# Reading the interface between a minibinder and an archaeal metallopeptidase domain

The surface covered by the binder takes in an exposed strand, the loops beside it and several neighboring helices of an archaeal YgjP-like metallopeptidase domain-containing protein. The binder, 87 residues long, meets it with both helices and loops.

Target sequence: MTPDEVHELVSRWAKELGVYPKRVRFQKMKYKWASASSKGTLTFSVDILELPYEVVEYIVVHELIHIKVGSPRHNRLFRALLSSYIPDWQALQRELMSYSSPGGIQE

Starting binder: GPSSPYWGPGERDIEIIIDFLKLPLPAQEALRRLAREGFEDADESVRRLIEILKGFGLSRERILEAFKEVGSFKEAAIEEMLDKVFQ

Backbone model:
Amino acid sequence: MTPDEVHELVSRWAKELGVYPKRVRFQKMKYKWASASSKGTLTFSVDILELPYEVVEYIVVHELIHIKVGSPRHNRLFRALLSSYIPDWQALQRELMSYSSPGGIQE
Amino acid sequence: GPSSPYWGPGERDIEIIIDFLKLPLPAQEALRRLAREGFEDADESVRRLIEILKGFGLSRERILEAFKEVGSFKEAAIEEMLDKVFQ
Repeated sequence: MTPDEVHELVSRWAKELGVYPKRVRFQKMKYKWASASSKGTLTFSVDILELPYEVVEYIVVHELIHIKVGSPRHNRLFRALLSSYIPDWQALQRELMSYSSPGGIQE
Repeated sequence: GPSSPYWGPGERDIEIIIDFLKLPLPAQEALRRLAREGFEDADESVRRLIEILKGFGLSRERILEAFKEVGSFKEAAIEEMLDKVFQ
């Protein structure tokens, strides 16, 4: 994927969920796929650009649902929304776990 | 940022971990203090978080489950740091 494709993915899902992140940016991050600031900035690891589209979509929706719920907790509401929008999210999470290092897909 | 971007655990990550593990108040305070102190790099911050949880008696596996619950961590990188702390 390209950064522009990730921006479009965020824009479409933000509209669908009724949330409005202020900024999307990319950084090299050793320990995280994604991070969100209290100021509404979504930061994605540059490594997500090497992941399959459906896995990146899961990461994006996961972050946006945190904004929508307004709580850090992975309570029943969070899980219900995630399951509603990404019914196979558990399989996508398992696939995400298979990418094992910083840079993930690189040899 | 102008200093060093902090790409370790953020405040949201800490609150998810506290809630998932049902940590007692002393552990909650230790983790929240970690989030406020700031560190020079992500390695130190992740290592310190794991050391605090280990110090409160949590197993390697339970700590890994907490990072997995957050959902935004690279599990392989976390496992590597867990190995360093628990060796």

All structures and binding outcomes here are computed predictions, not measurements. Edits are always to the binder, and each mutant is built from and compared with the current lead, initially the starting design.

## Mutant 1

Predict the consequence of P9S+R12I+A42S for target engagement.

Prediction: Probably stronger engagement. In binder helix 1, Ile12 gives up arginine's salt bridge to target Glu63 but stays against His66 and Pro72 and adds Ala36. A compact hydrophobe may suit those rings. Ser9 grazes the target strand, while loop residue 42 eases away from target Tyr31. The pose also shifts, so no single edit earns the credit. This mutant becomes the current lead.

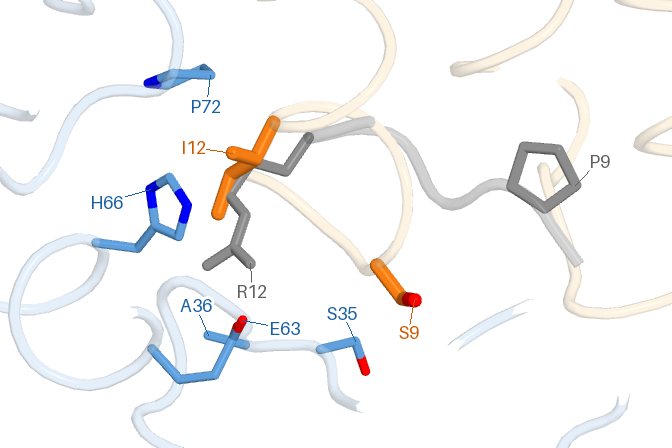
R12I and P9S near target Ser35, Ala36, Glu63, His66 and Pro72, with old side chains gray, new ones orange and target residues blue. The close-ups each come from a single predicted structure, whose polar contacts are dashed; the text follows the consensus of the predictions, so the two can differ.

## Mutant 2

Is D43Y+E75P a gain or a loss for binding, in your view?

Prediction: Seemingly a loss. Asp43, in binder helix 3, makes a salt bridge to target Lys30 and a hydrogen bond to Tyr31; tyrosine keeps neither. Pro75, in helix 5, meets target Met97 but loses the backbone hydrogen bond to Ser100. The missing polar contacts may explain the drop, and the edits are discarded.

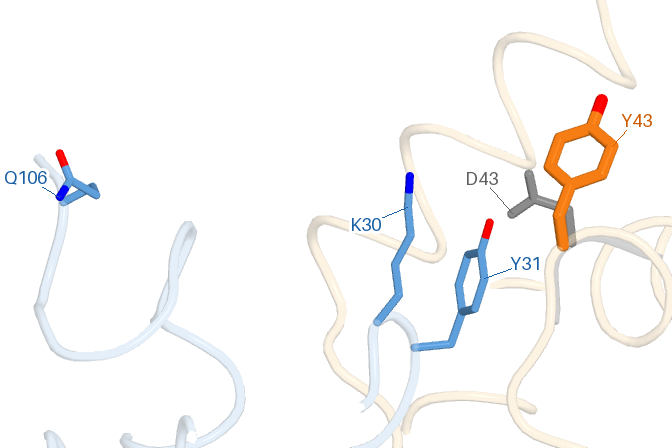
D43Y near target Lys30 and Tyr31.

## Mutant 3

Does E15L+D19S+D43K leave the binder's predicted affinity intact?

Prediction: No, affinity drops. Leu15, in helix 1, retains target Pro72 but forfeits glutamate's salt bridge to Arg73. Position 19 remains marginal. Lys43 still lies against target Tyr31, without the hydrogen bond, and puts a positive charge where aspartate paired with Lys30. Losing two salt bridges is a plausible cause. The current lead stays.

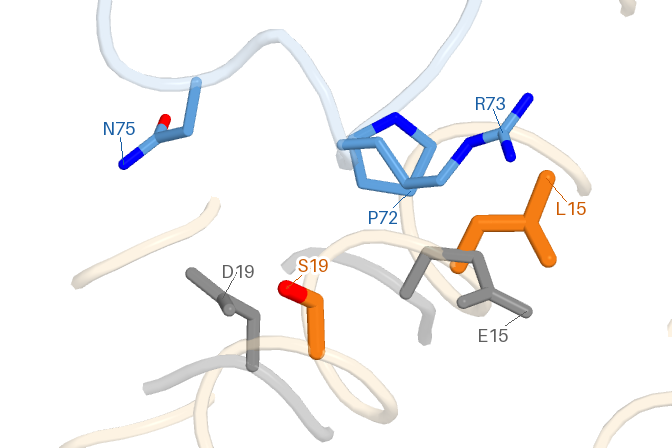
E15L and D19S near target Pro72, Arg73 and Asn75.

## Mutant 4

Does S9A+F73I+E80R lose predicted affinity for the target?

Prediction: Yes, affinity is lost. The binder's loop residue Phe73 rests against target Tyr31 and Lys32, whereas isoleucine makes only a backbone hydrogen bond to Trp33, and the pose moves. Position 9 still just skims the target and position 80 has no lasting contact, making the lost ring the likeliest cause. Nothing is kept.

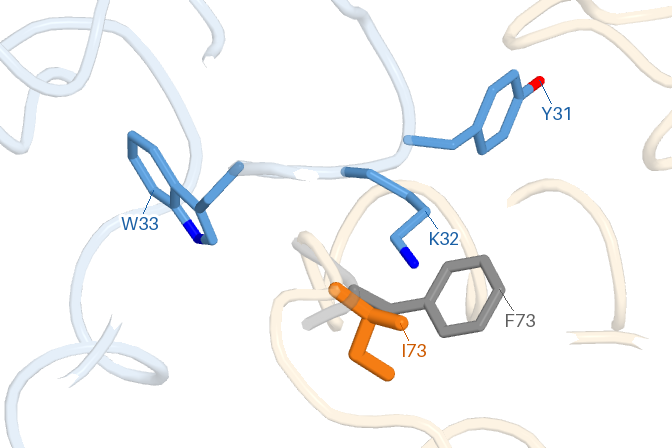
F73I near target Tyr31, Lys32 and Trp33.

## Mutant 5

What does G8T+G10A+E75I do to target engagement?

Prediction: Engagement probably strengthens. Thr8 gives a binder loop a side chain to set against target Ser38. Ala10 makes no steady contact but may stabilize helix 1. Ile75 trades a backbone hydrogen bond to target Ser100 for nonpolar contact with Met97. Pro75 also reached Met97 in a weaker mutant, so that contact guarantees nothing. All three edits enter the current lead.

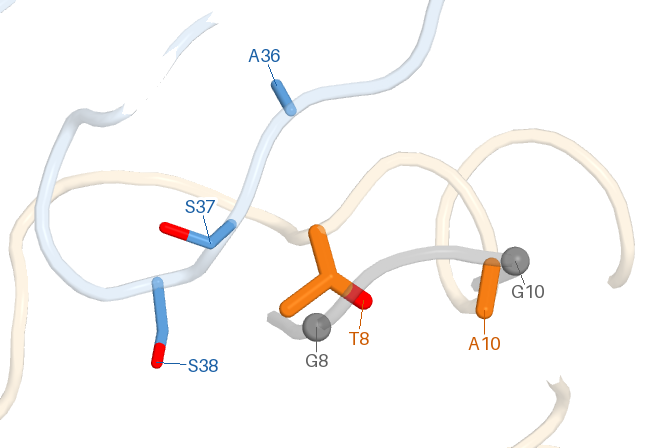
G8T and G10A near target Ala36, Ser37 and Ser38.

## Mutant 6

Would you call I12R+G71P+F73W a gain or a loss for binding?

Prediction: A loss, it seems. Arg12 regains target Glu63 but brings its charge close to target Lys32. Pro71 presses on target Tyr58 and His62, while Trp73 keeps phenylalanine's partners. Nearby, binder Glu69 loses its salt bridge to target Arg79, and binder Val70 its backbone hydrogen bond to His62. Charge repulsion or a distorted loop could be responsible. The current lead stands.

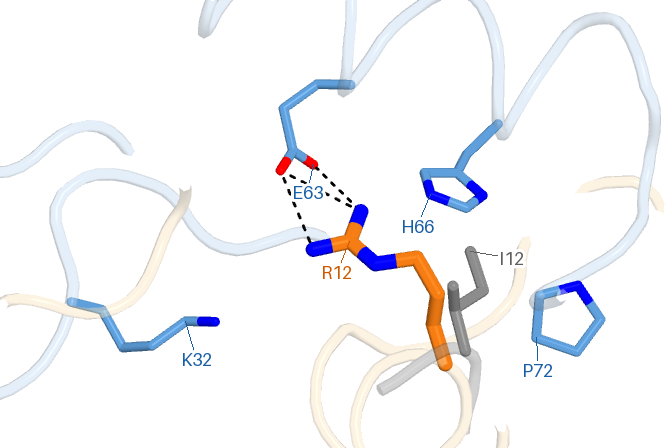
I12R near target Lys32, Glu63, His66 and Pro72.

## Mutant 7

Is predicted affinity intact after E15W+S42W?

Prediction: Yes, it is essentially intact. Trp15 extends position 15's contact from target Pro72 to Arg73, and Trp42 exchanges a faint contact with target Tyr31 for packing against Lys32. However, binder Ser9 and Asp41 lose hydrogen bonds to the target backbone, so gains and losses may cancel. Neither edit is adopted.

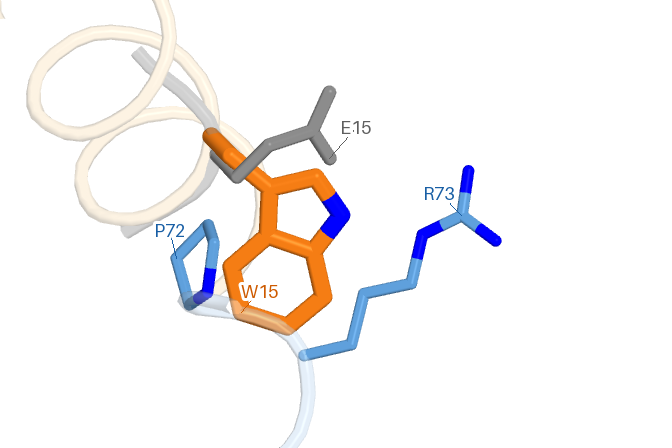
E15W near target Pro72 and Arg73.

## Mutant 8

Does D13E+E15M+A77M cost the binder predicted affinity?

Prediction: Yes, affinity falls. Glu13, in helix 1, preserves the salt bridge to target Lys32, and Met15 still meets Pro72. Met77, in helix 5, adds target Lys30 to alanine's contact with Tyr31. Binder Ser72 does lose its hydrogen bond to target Lys32, but the contacts offer no clear explanation. The edits are dropped.

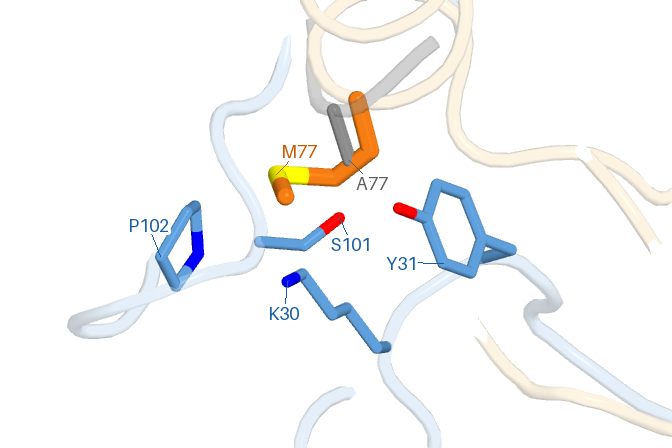
A77M near target Lys30, Tyr31, Ser101 and Pro102.

## Mutant 9

Predict how W7E+K74A+E80D affects target engagement.

Prediction: Probably weaker engagement. The binder's loop residue Lys74 lies along target Tyr31, Lys32 and Trp33, hydrogen-bonds to Ser45 and the Met29 backbone, and pairs with Asp47. Alanine keeps the backbone bond to Tyr31 and some packing, but cannot make the charged tip's interactions. Glu7 swaps tryptophan's contacts with target Gly70, Ser71 and Pro72 for a salt bridge to Lys39. Position 80 remains unengaged, so either of the other edits could explain the decline. The current lead is unchanged.

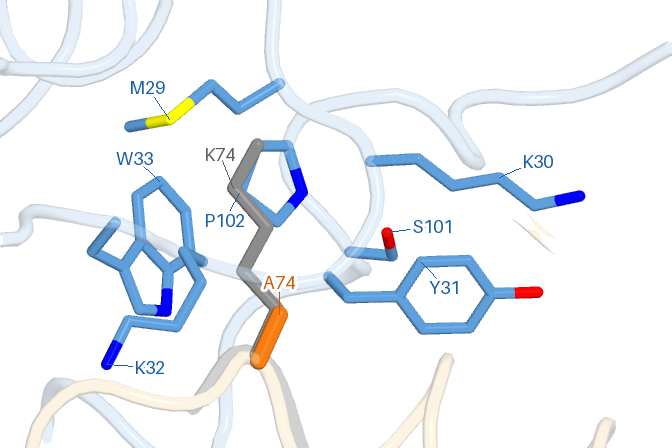
K74A near target Met29, Tyr31, Lys32 and Trp33.

## Mutant 10

In your view, is D19M+S72H a gain or a loss for binding?

Prediction: Seemingly a gain. Asp19 has no steady partner, but methionine reaches target Pro72 and Arg73. In the loop after binder helix 4, His72 gives up serine's hydrogen bond to target Lys32 and keeps the backbone pairing with Trp33. Its ring fits against Ala34, Ser35 and Glu63, hydrogen-bonding to Glu63 and the Ala34 backbone. Both edits may help by filling unused space, and together they form the new current lead.

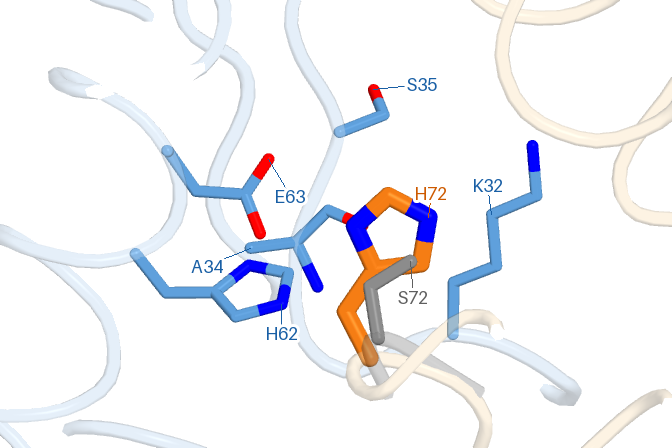
S72H near target Lys32, Ala34, Ser35, His62 and Glu63.

## Mutant 11

Does R32K+I78F leave predicted affinity intact?

Prediction: Yes, affinity holds about steady. Lys32, in binder helix 2, keeps a positive charge near target Arg73. Phe78, in helix 5, meets target Tyr31 as isoleucine does, while binder Phe73 and Met81 lose that contact. The larger ring may simply redistribute the packing. The edits are not carried forward.

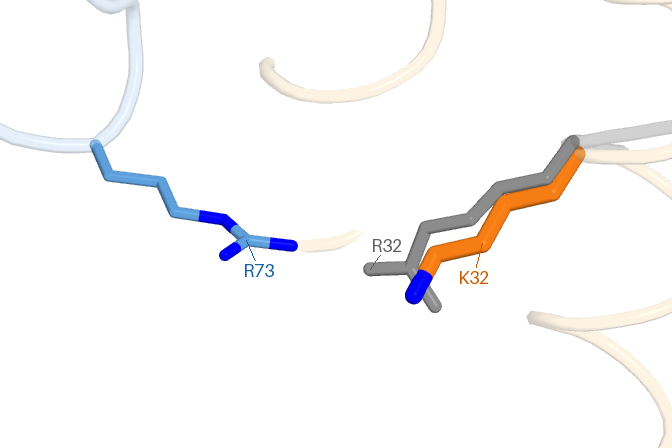
R32K near target Arg73.

## Mutant 12

Does E69S+A77I lose predicted affinity?

Prediction: No, affinity is roughly preserved. Ser69, in helix 4, abandons the salt bridge to target Arg79. Ile77 contacts both target Lys30 and Tyr31, and binder Lys74 loses its hydrogen bond to target Ser45. Either those polar contacts contribute little or the added packing compensates. The current lead remains.

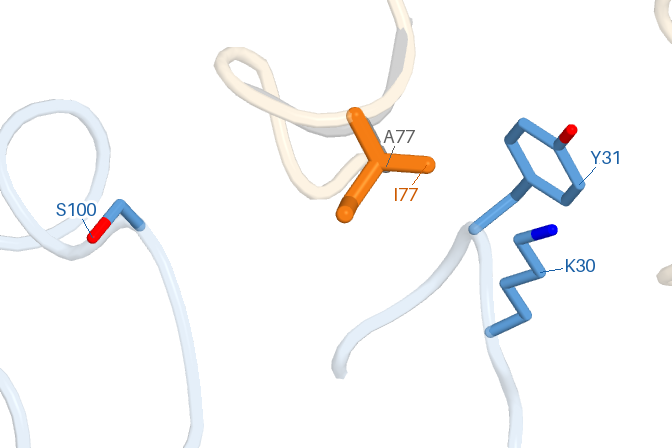
A77I near target Lys30, Tyr31 and Ser100.

## Mutant 13

What is the consequence of Y6D+I16Y+F73W for target engagement?

Prediction: Engagement is probably weaker. Asp6, in the binder's first loop, only brushes target Lys39, which tyrosine lies against. Tyr16, in helix 1, adds target Asn75 to Pro72, while binder Trp7 leaves target Ser71, Pro72 and Arg73 for other partners. Trp73 keeps the same contacts, though it now appears in two weaker mutants. Disturbed packing around the first loop is one possible cause. None of the edits is retained.

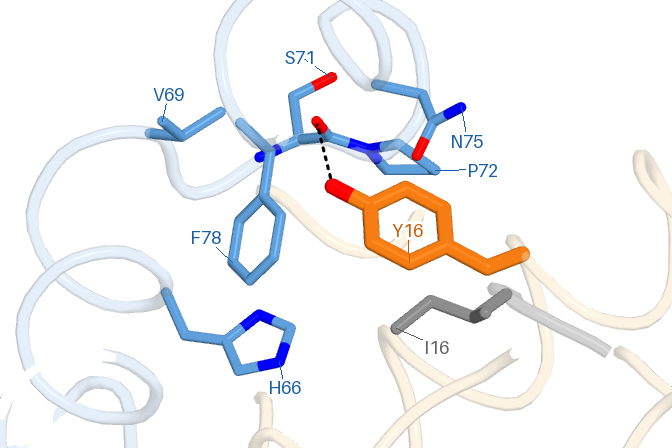
I16Y near target His66, Pro72 and Asn75.

## Mutant 14

Would you judge D13Y+I16M a gain or a loss for binding?

Prediction: Seemingly a large loss. Tyr13 cannot replace aspartate's salt bridge to target Lys32. Met16 leaves target Pro72 and scarcely reaches His66, and binder Trp7 loses its backbone bonds to target Ser38. Helix 1 apparently loses a charged and a hydrophobic foothold at once. The current lead is kept.

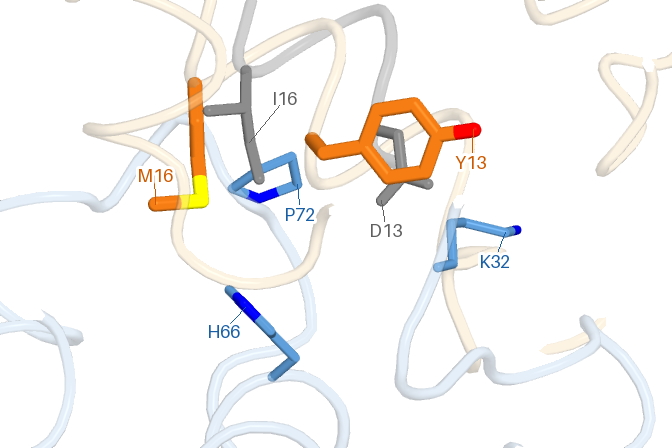
D13Y and I16M near target Lys32, His66 and Pro72.

## Mutant 15

Does predicted affinity remain intact with S9E+R32V+V46T?

Prediction: Yes, it is about the same. Glu9 turns a glancing contact into a salt bridge with target Arg25 and hydrogen bonds to Ser35 and Thr43. Val32 removes the like charge near target Arg73, and Thr46, in helix 3, still meets Tyr31. These contacts look favorable but bring no net benefit, perhaps because burying polar groups costs them their bonds to water. The edits are set aside.

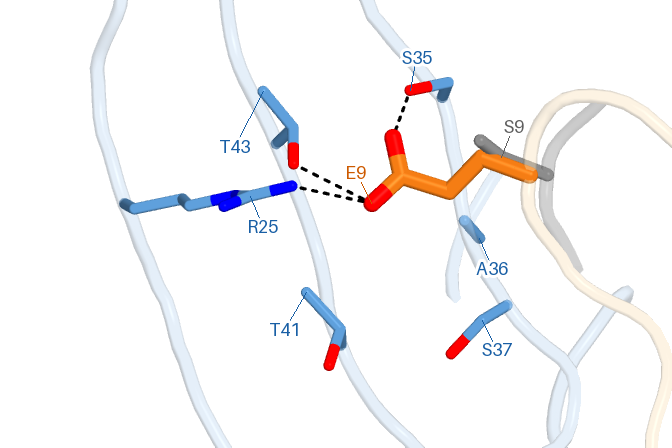
S9E near target Arg25, Ser35, Ala36, Ser37 and Thr43.

## Mutant 16

Does S42I+G71W+A77F lose predicted affinity for the target?

Prediction: Yes, a great deal is lost. Trp71 replaces a lightly engaged loop glycine and pushes in among target Ile59, His62, Glu63, His74 and Leu96. Ile42 gains target Met29, Lys32 and Thr43, and Phe77 spreads beyond Tyr31 to Lys30, Ser101 and Pro102. The pose shifts, and binder Tyr6 and Trp7 lose their hold on target Lys39 and Ser38. The combined bulk may force the binder out of place. The edits are discarded.

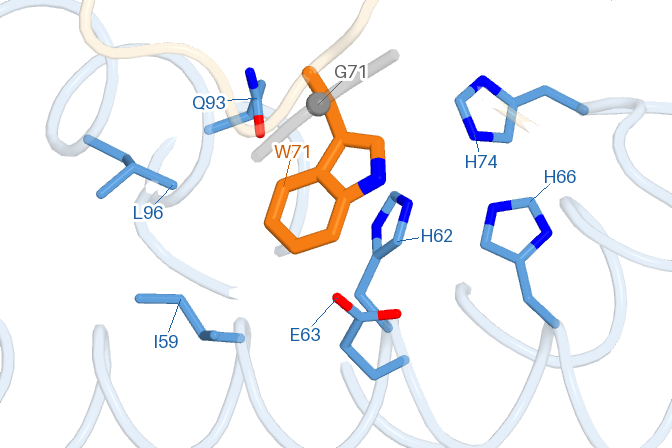
G71W near target Ile59, His62, Glu63, His74 and Leu96.

## The final design

Mutant 10 is the best overall, carrying G8T+P9S+G10A+R12I+D19M+A42S+S72H+E75I. It is predicted to bind far better than the starting design, with a confidently modelled interface.

Final binder: GPSSPYWTSAEIDIEIIIMFLKLPLPAQEALRRLAREGFEDSDESVRRLIEILKGFGLSRERILEAFKEVGHFKIAAIEEMLDKVFQ

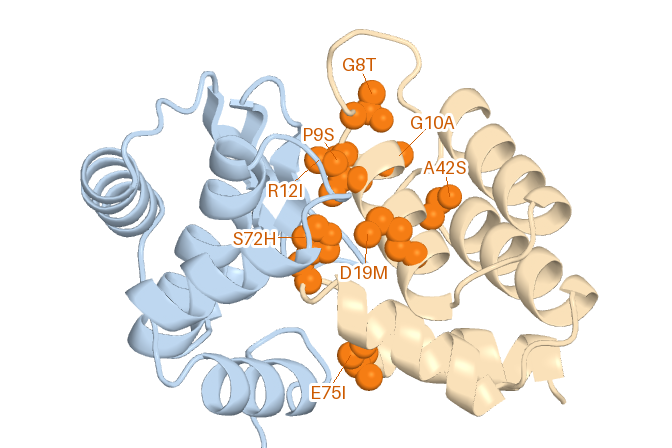
The whole final complex, with the target pale blue, the binder pale orange and side chains that differ from the start as orange spheres.

## What this target wants from a binder

Every mutant combines edits, so these preferences are inferences. Along the target stretch from Met29 to Ser35, the predictions favor a binder loop with histidine at 72, phenylalanine at 73 and lysine at 74, which reaches target Asp47. Acidic binder residues at 13 and 43 answer target Lys32 and Lys30, while nonpolar side chains at 46, 77, 78 and 81 surround target Tyr31.

Around target Pro72, they favor hydrophobic packing from binder Trp7, Ile12, Ile16 and Met19. Binder Tyr6 covers target Lys39, and binder Ile75 meets target Met97. Binder positions 9 and 32 appear tolerant.

The predictions argue against removing the acids at 13 and 43, restoring arginine at 12, shortening Lys74, or replacing Ile16, Gly71 or Phe73 with the residues tried. Above all, they discourage adding bulk just to collect contacts when it disturbs those already in place.